A surface that mixes nonpolar side chains with charges of both signs poses a double problem: a binder must cover the oily parts while leaving the polar groups with either water or a suitable partner. The site on ribosomal-protein-alanine acetyltransferase from Sphingosinicella was of this kind, with a helix and its flanking loops lying beside strands that carried arginine and glutamate.

Target sequence: MRHYRPVMIDDVPALAALMSRAFDPQYGEGWNGSQLLGTLAMSGTRAEIAVADGVPVGFALTRLAADDCELLLIAVDPSRSGQGIGTELLKRSIDLAKHAQVRRMFLEVRTGNNAARGLYERYGFICVGQRKDYYVGENHLRFDAMTMSLTL

Starting sequence of the 66-residue minibinder: NLFDEIDLEKLFKVVNREEAKEAVRFGGKMYFKLDNIKLSPEERKEYIEEFVKEADKQYEEYEKEQ

Predicted complex (target, then binder):
């Protein structure tokens, strides 16, 4: 059985581990527990966790600032891919932004992450820019991000 | 301003001193994500490290009160 709830502090070690599984470390996309806590301590941050059979299987993190909402990350355990978890987390994040009555959502996504880009495009996000060398990966490699936007 | 955007009291309840510094540094980087902030990358780094120093001092005072 799967349910969604707000992230709690006790979830952070499991979420850090989930991010290490969800993001290939070569691209420098994942966060450790301290980085997650630092972001959660910021004003306007909202976080939801997907739990299946008592086990964290995904989460999403958003930040409301002024008239915008940033989708900071969505992570889904790769062992649970294809089950609609990322889709539901995205829908919940969009609903949160609509409830907050902000004008737009933004996100960054590695240009080579075709699965995530496809999901965001299906929900109406469009490319509005690029950030060259945004992710710093292993072996001094750098990777571009696309900035995508959804008007609400 | 960055000092208004991070809740240090909440953070200190759940992390040790080194974790607090890392968390504050990362939170500062997220704060400067907006393109219209008129600081160079070097100035942003200096601002963040000054805030990290201040958070570290406040952590020391927090520990004395425990």
């Amino acid at each position: 059985m799967r349910h969604y709830r707000p992230v709690m502090i006790d979830d952070v070690p499991a979420l850090a581990a989930l991010m290490s599984r969800a993001f290939d470390p070569q691209y420098g996309e994942g966060w450790n527990g301290s980085q997650l806590l630092g972001t959660l301590a910021m004003s306007g941050t909202r976080a939801e966790i997907a739990v299946a059979d008592g086990v964290p299987v995904g989460f999403a993190l958003t930040r409301l600032a002024a008239d915008d909402c940033e989708l900071l990350l969505i992570a889904v355990d790769p062992s649970r891919s294809g089950q609609g978890i990322g889709t539901e987390l995205l829908k919940r994040s969009i609903d949160l932004a609509k409830h907050a009555q902000v004008r737009r959502m933004f996100l960054e996504v590695r240009t080579g992450n075709n699965a995530a880009r496809g999901l965001y495009e299906r929900y109406g996000f469009i490319c509005v820019g690029q950030r060259k060398d945004y992710y710093v990966g292993e072996n001094h490699l750098r990777f571009d991000a696309m900035t995508m936007s959804l008007t609400l | 301003n960055l000092f208004d955007e991070i809740d240090l009291e909440k953070l200190f309840k759940v992390v040790n001193r080194e974790e607090a510094k890392e968390a504050v540094r990362f939170g500062g980087k997220m704060y400067f994500k907006l393109d219209n902030i008129k600081l160079s990358p070097e100035e942003r780094k200096e601002y963040i490290e000054e805030f990290v120093k201040e958070a570290d001092k406040q952590y020391e005072e927090y520990e004395k009160e425990q």

All structures and binding outcomes described here were computed, and none was measured. In the starting model, binder E5 and D7 formed backbone hydrogen bonds with target S43 and A41, while binder L11 and V14 rested against target L37 and I9. From the binder's second helix, E22, F26 and M30 met the target between W31 and M42, and binder K33 paired with target E108. Each candidate carried one or more replacements in the best binder so far, called the template, and was compared with it.

The first candidate was G27F, and against the template its predicted binding was worse. G27, in the second helix, had only grazed target G38 and M42. Phenylalanine put a large ring where there had been no side chain, but the variant could not be placed reliably, so the cause remained uncertain.

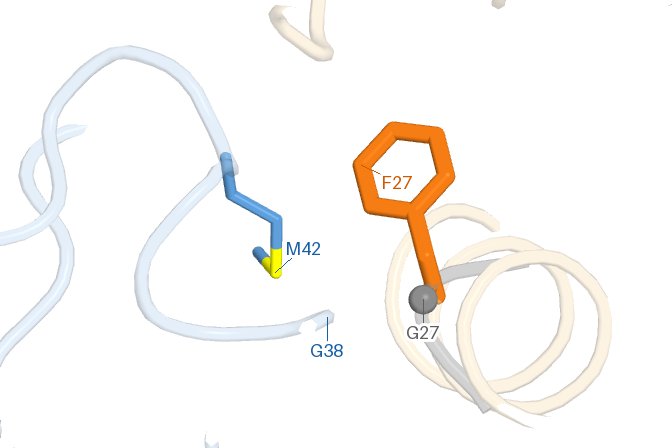
G27F near target G38 and M42, with the old residue in gray, the new side chain in orange and target residues in blue. The close-ups each come from a single predicted structure, whose polar contacts are dashed; the text goes by what most predictions agree on, which may be fewer bonds.

With E5K+F26Y installed, the binder was predicted to be inferior. E5, in the opening loop, had hydrogen-bonded to target S43 and formed a salt bridge with target R63, while F26 had lain against target W31 and Q35. No dependable arrangement emerged. Either the reversed charge or the added hydroxyl could have been responsible.

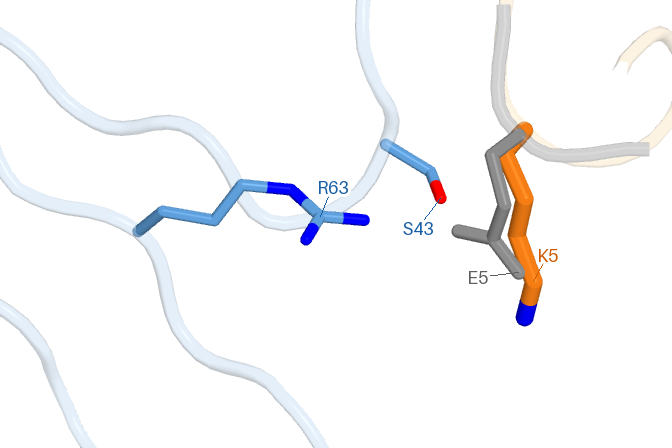
E5K with target S43 and R63.

The E22S+F26H variant was assessed next, and its computed binding was far weaker than the template's. E22 had hydrogen-bonded to target N32 and leaned on target S34. Serine may have been too short for that role, and histidine too polar to replace phenylalanine beside target W31, although the new contacts could not be established.

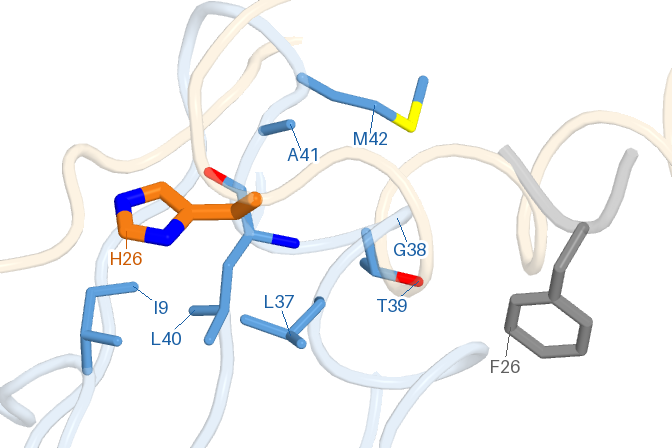
F26H laid onto the earlier design's pose, with target I9 and L37 through M42.

For V15T versus the template, the prediction was better binding. This binder loop residue brushed target L37 both before and after the replacement. Threonine kept valine's branched shape while exchanging a methyl for a hydroxyl, but the contacts did not explain the gain. V15T was carried into the template.

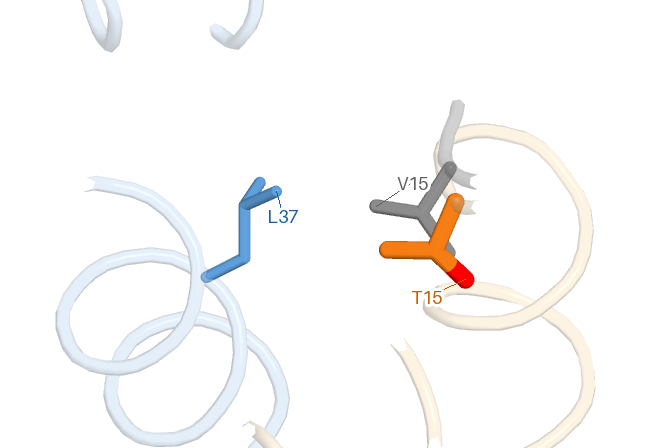
V15T beside target L37.

Once L11W+E19L was installed, the binder was expected to be far inferior. L11, in the first helix, had nestled against target L37 and A41, whereas E19, in the second, had only skimmed target S34. The candidate had no reliable bound position. Tryptophan may have overfilled the leucine's space, though removal of the glutamate could also have mattered.

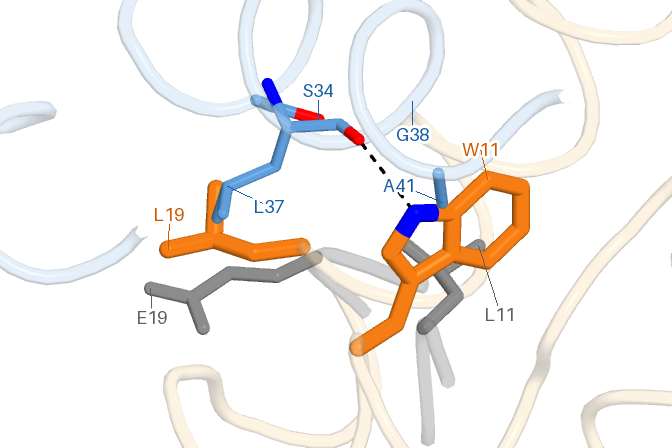
L11W+E19L with target S34, L37, G38 and A41.

It was G27F that came next, now in the presence of T15, and its predicted binding was far weaker than the template's. The glycine had still lain just within reach of target G38 and M42, and again the phenylalanine variant could not be positioned with confidence. Adding T15 had evidently not made the ring acceptable.

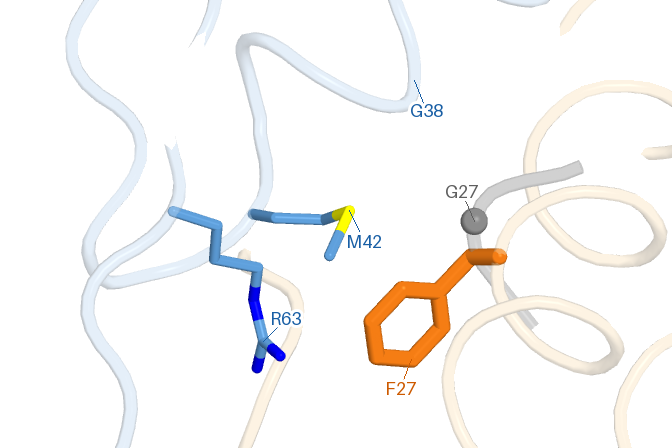
G27F with target G38, M42 and R63.

E46K, set against the template, gave equivalent predicted binding. Neither side chain at this position in the binder's third helix kept contact with the target, which probably explained why even a charge reversal mattered little. The template retained E46.

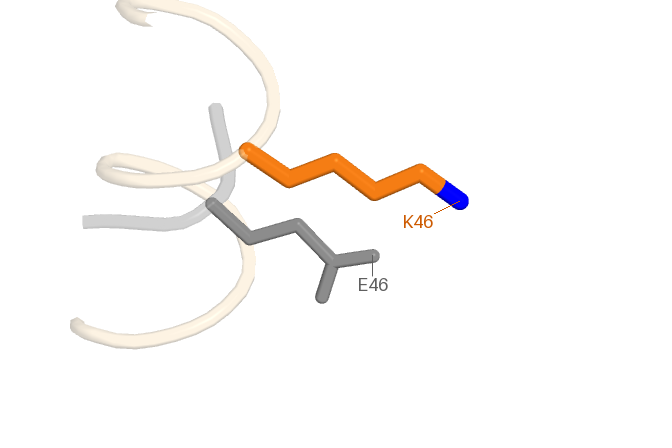
E46K, with no target residue near enough to draw.

With R44K in place, the binder was predicted to be equivalent. This third-helix replacement preserved the positive charge, and neither arginine nor lysine engaged the target steadily. It was not adopted.

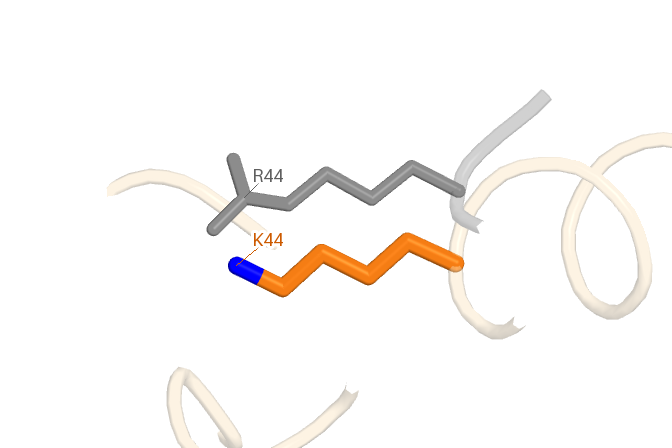
R44K, with no target residue close enough to appear.

The A23H variant was then assessed, and its modelled binding was far weaker than that of the template. A23, in the second helix, had lightly touched target S34 and G38. Alanine often suits places where helices approach closely, so an imidazole ring may have lacked room, but there was no trustworthy model of the complex to confirm this.

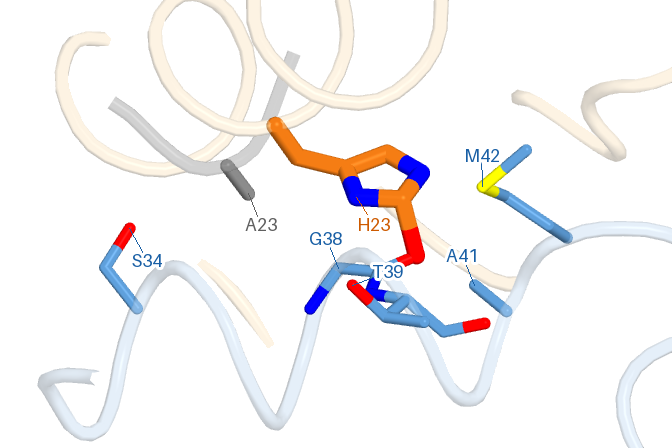
A23H with target S34, G38, T39, A41 and M42.

For L11Y+E22W against the template, the computed result was far worse. L11 had covered target L37 and A41, and E22 had engaged target N32 and S34. Where the aromatic replacements would sit remained unresolved. Extra bulk at either position, or loss of the carboxylate as a hydrogen-bond acceptor, offered a plausible explanation.

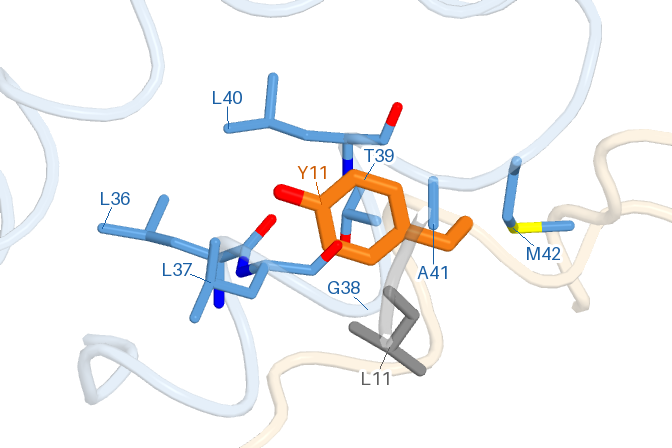
L11Y laid onto the earlier design's pose, with target L36 through M42.

Carrying L11F+K33M, the binder was predicted to be much inferior. In the template, K33 had formed salt bridges with target E70 and E108 and a hydrogen bond with target Y134. Methionine offered similar length without the charge, while phenylalanine enlarged the side chain facing target L37 and A41. No convincing complex resulted, and the two effects could not be separated.

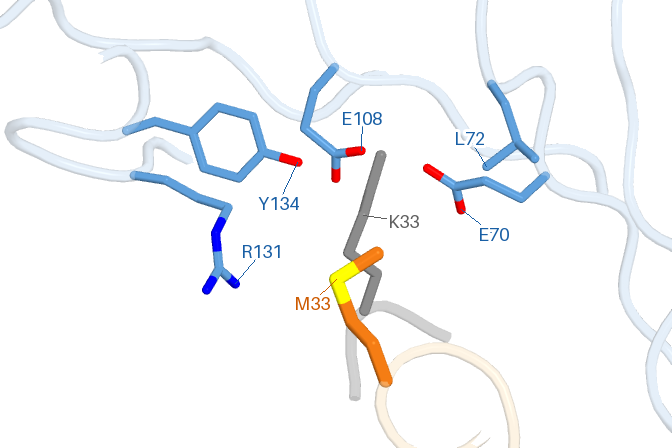
K33M with target E70, L72, E108, R131 and Y134.

Next assessed was K33L+L34K, whose predicted binding was weaker than the template's. L33 lost the lysine's polar interactions and merely grazed target R131 and Y134. Its neighbor L34 had rested on target A65 and E70, whereas K34 brought a positive charge close to target R63. Moving the lysine along by one residue thus appeared to trade attraction for repulsion.

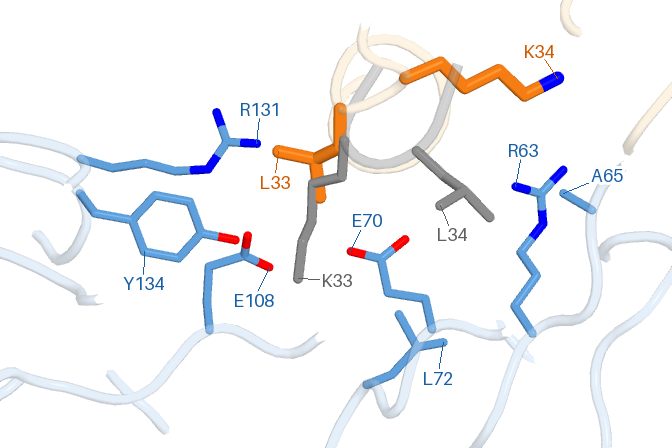
K33L+L34K with target residues including R63, E70, E108 and Y134.

D4E+A20F, compared with the template, came out better in the prediction. Neither position 4 in the opening loop nor position 20 in the second helix held a steady target contact, before or after, and binder L34 lost its contact with target A65. The contacts therefore left the gain unexplained. Both replacements entered the template, with neither credited alone.

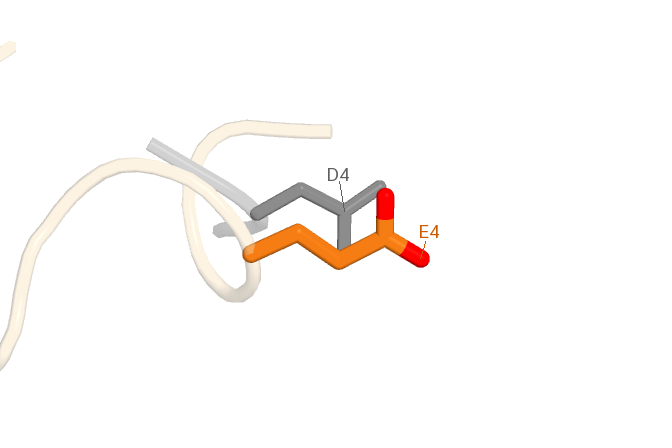
D4E, with no target residue within drawing distance.

With E19D+F26E installed, the binder was expected to be far inferior. E19 had made only glancing contact with target S34, but F26 had lain against target W31 and Q35. Exchanging that ring for a carboxylate, which is costly to remove from water, seemed a likely cause. The new arrangement was uncertain, however, and E19D could have contributed.

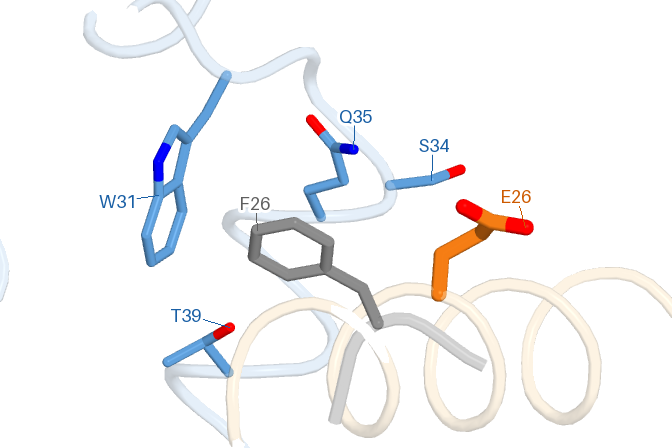
F26E with target W31, S34, Q35 and T39.

It was E5K alone that was assessed next, and its computed binding was on par with the template's. The salt bridge to target R63 disappeared, but the backbone hydrogen bond to target S43 survived. This suggested that the main chain mattered more here than the charge, at least in this background. The template kept E5.

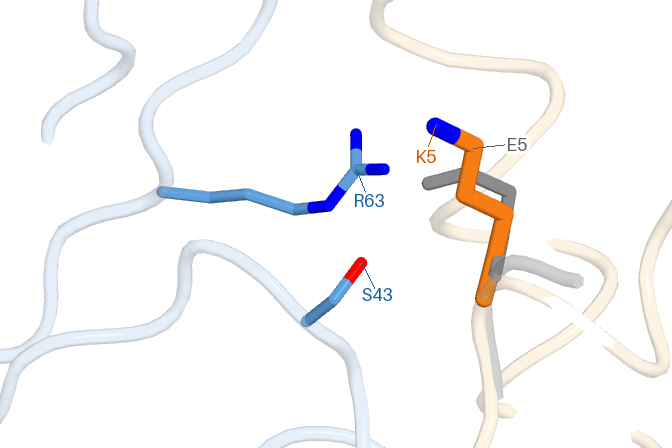
E5K beside target S43 and R63.

For E19D+Y31A versus the template, predicted binding was far worse. Both second-helix positions kept their faint contacts, 19 with target S34 and 31 with target M42 and R63, so the contacts did not account for the loss. Tyrosine might have supported the binder's fold, or aspartate, a poorer helix former than glutamate, might have weakened it.

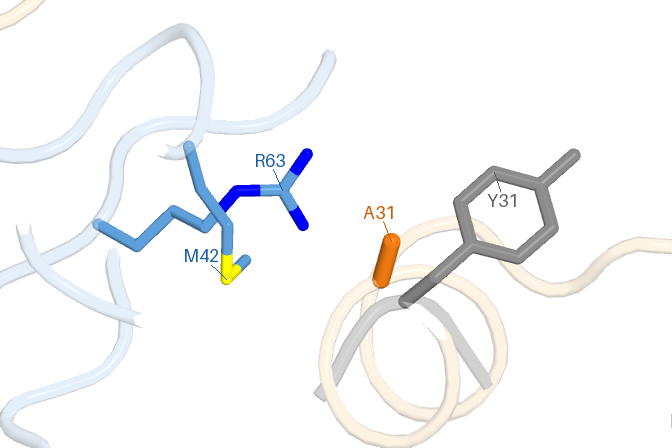
Y31A with target M42 and R63.

With A23Q+K33R introduced, the binder was modelled as inferior. Q23 kept alanine's contact with target S34, added a hydrogen bond to it and reached target G38. R33 retained polar links to target E70 and Y134 but lost target E108. The binder also shifted: its K10 and L11 met target I9 and its V24 met target M42, while the opening loop lost its backbone bonds to target S43 and A41 and its salt bridge to target R63. The new contacts apparently did not repay those losses.

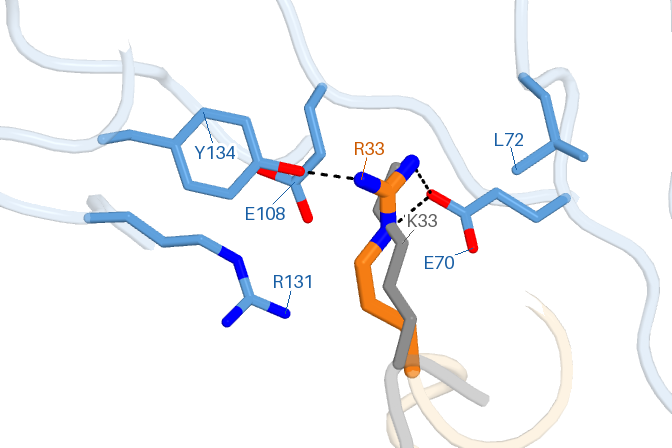
K33R with target E70, L72, E108, R131 and Y134.

The G27F+R44K variant was assessed in turn, and its predicted binding was stronger than the template's. F27 settled against target M42, which glycine had only brushed, while K44 had no steady target contact. Binder K33 came to rest on target Y134 and gave up its salt bridge to target E70. An aromatic ring suits methionine's nonpolar surface, yet G27F had twice been unfavorable. The difference could have come from D4E+A20F, now present, or from R44K, previously neutral alone. Both new replacements joined the template.

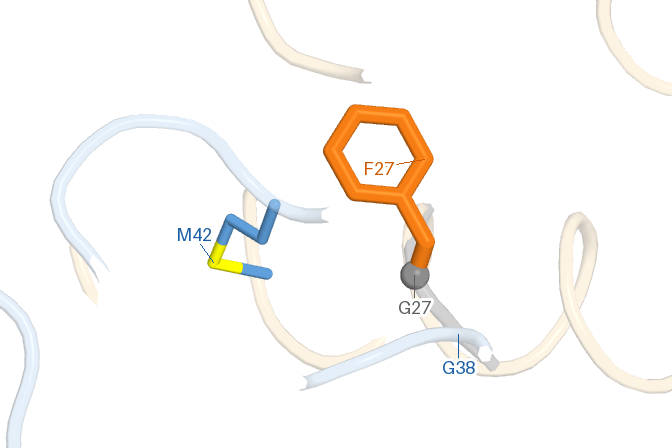
G27F beside target G38 and M42.

D35E, set against the template, gave better predicted binding. Both acids at this second-helix position formed a salt bridge with target R63, but with glutamate, binder M30 and L34 also closed against target M42. Binder E5 lost its bridge to target R63, and K33 lost a hydrogen bond to target Y134. The extra methylene may have let the helix settle while preserving the ion pair. D35E was kept.

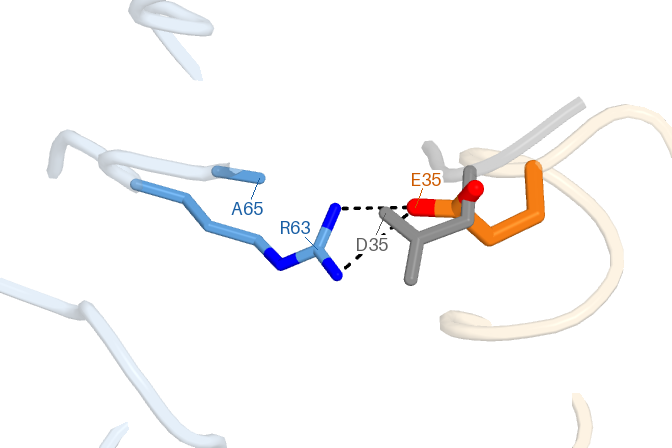
D35E with target R63 and A65.

That candidate was the best overall. It carried D4E+V15T+A20F+G27F+D35E+R44K and was predicted to bind far better than the starting design, with a confidently modelled interface.

Final sequence: NLFEEIDLEKLFKVTNREEFKEAVRFFGKMYFKLENIKLSPEEKKEYIEEFVKEADKQYEEYEKEQ

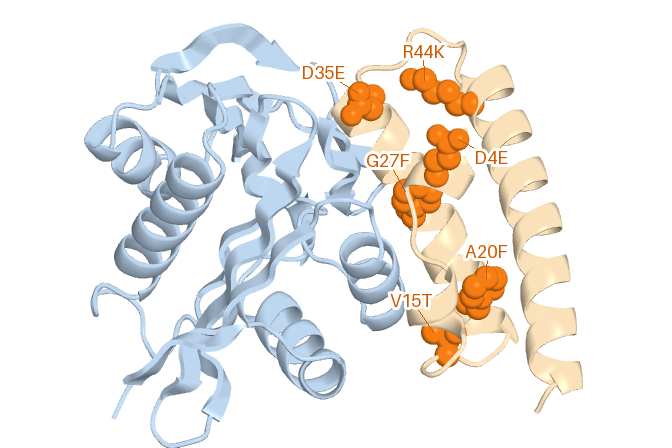
The final complex, with the target in pale blue, the binder in pale orange and side chains that differ from the start as orange spheres.

Taken together, the predictions favored a binder that covered the target's helix and adjoining loops with closely fitted nonpolar groups. Binder L11 and V14 covered target L37, A41 and I9, F26 lay against target W31 and Q35, and F27, M30 and L34 gathered around target M42. The ring at 27 was favored only in the company of other replacements. Polar contacts framed this patch: the binder's backbone at 5 and 7 paired with target S43 and A41, E22 bonded to target N32, K33 reached target R131 and Y134, and glutamate was preferred to aspartate at 35, opposite target R63.

The predictions disfavored histidine in place of the small alanine at binder position 23. They also disfavored candidates with an aromatic ring at 11, glutamine at 23, lysine at 34, or a replacement of E19, E22, F26, Y31 or K33, although each of these cautions rested on paired replacements. Some predicted gains arose at positions with little or no target contact, so the favored binder combined a snug nonpolar center, intact backbone pairing and complementary charges with T15 and the E4 and F20 pair, whose benefit the contacts did not reveal.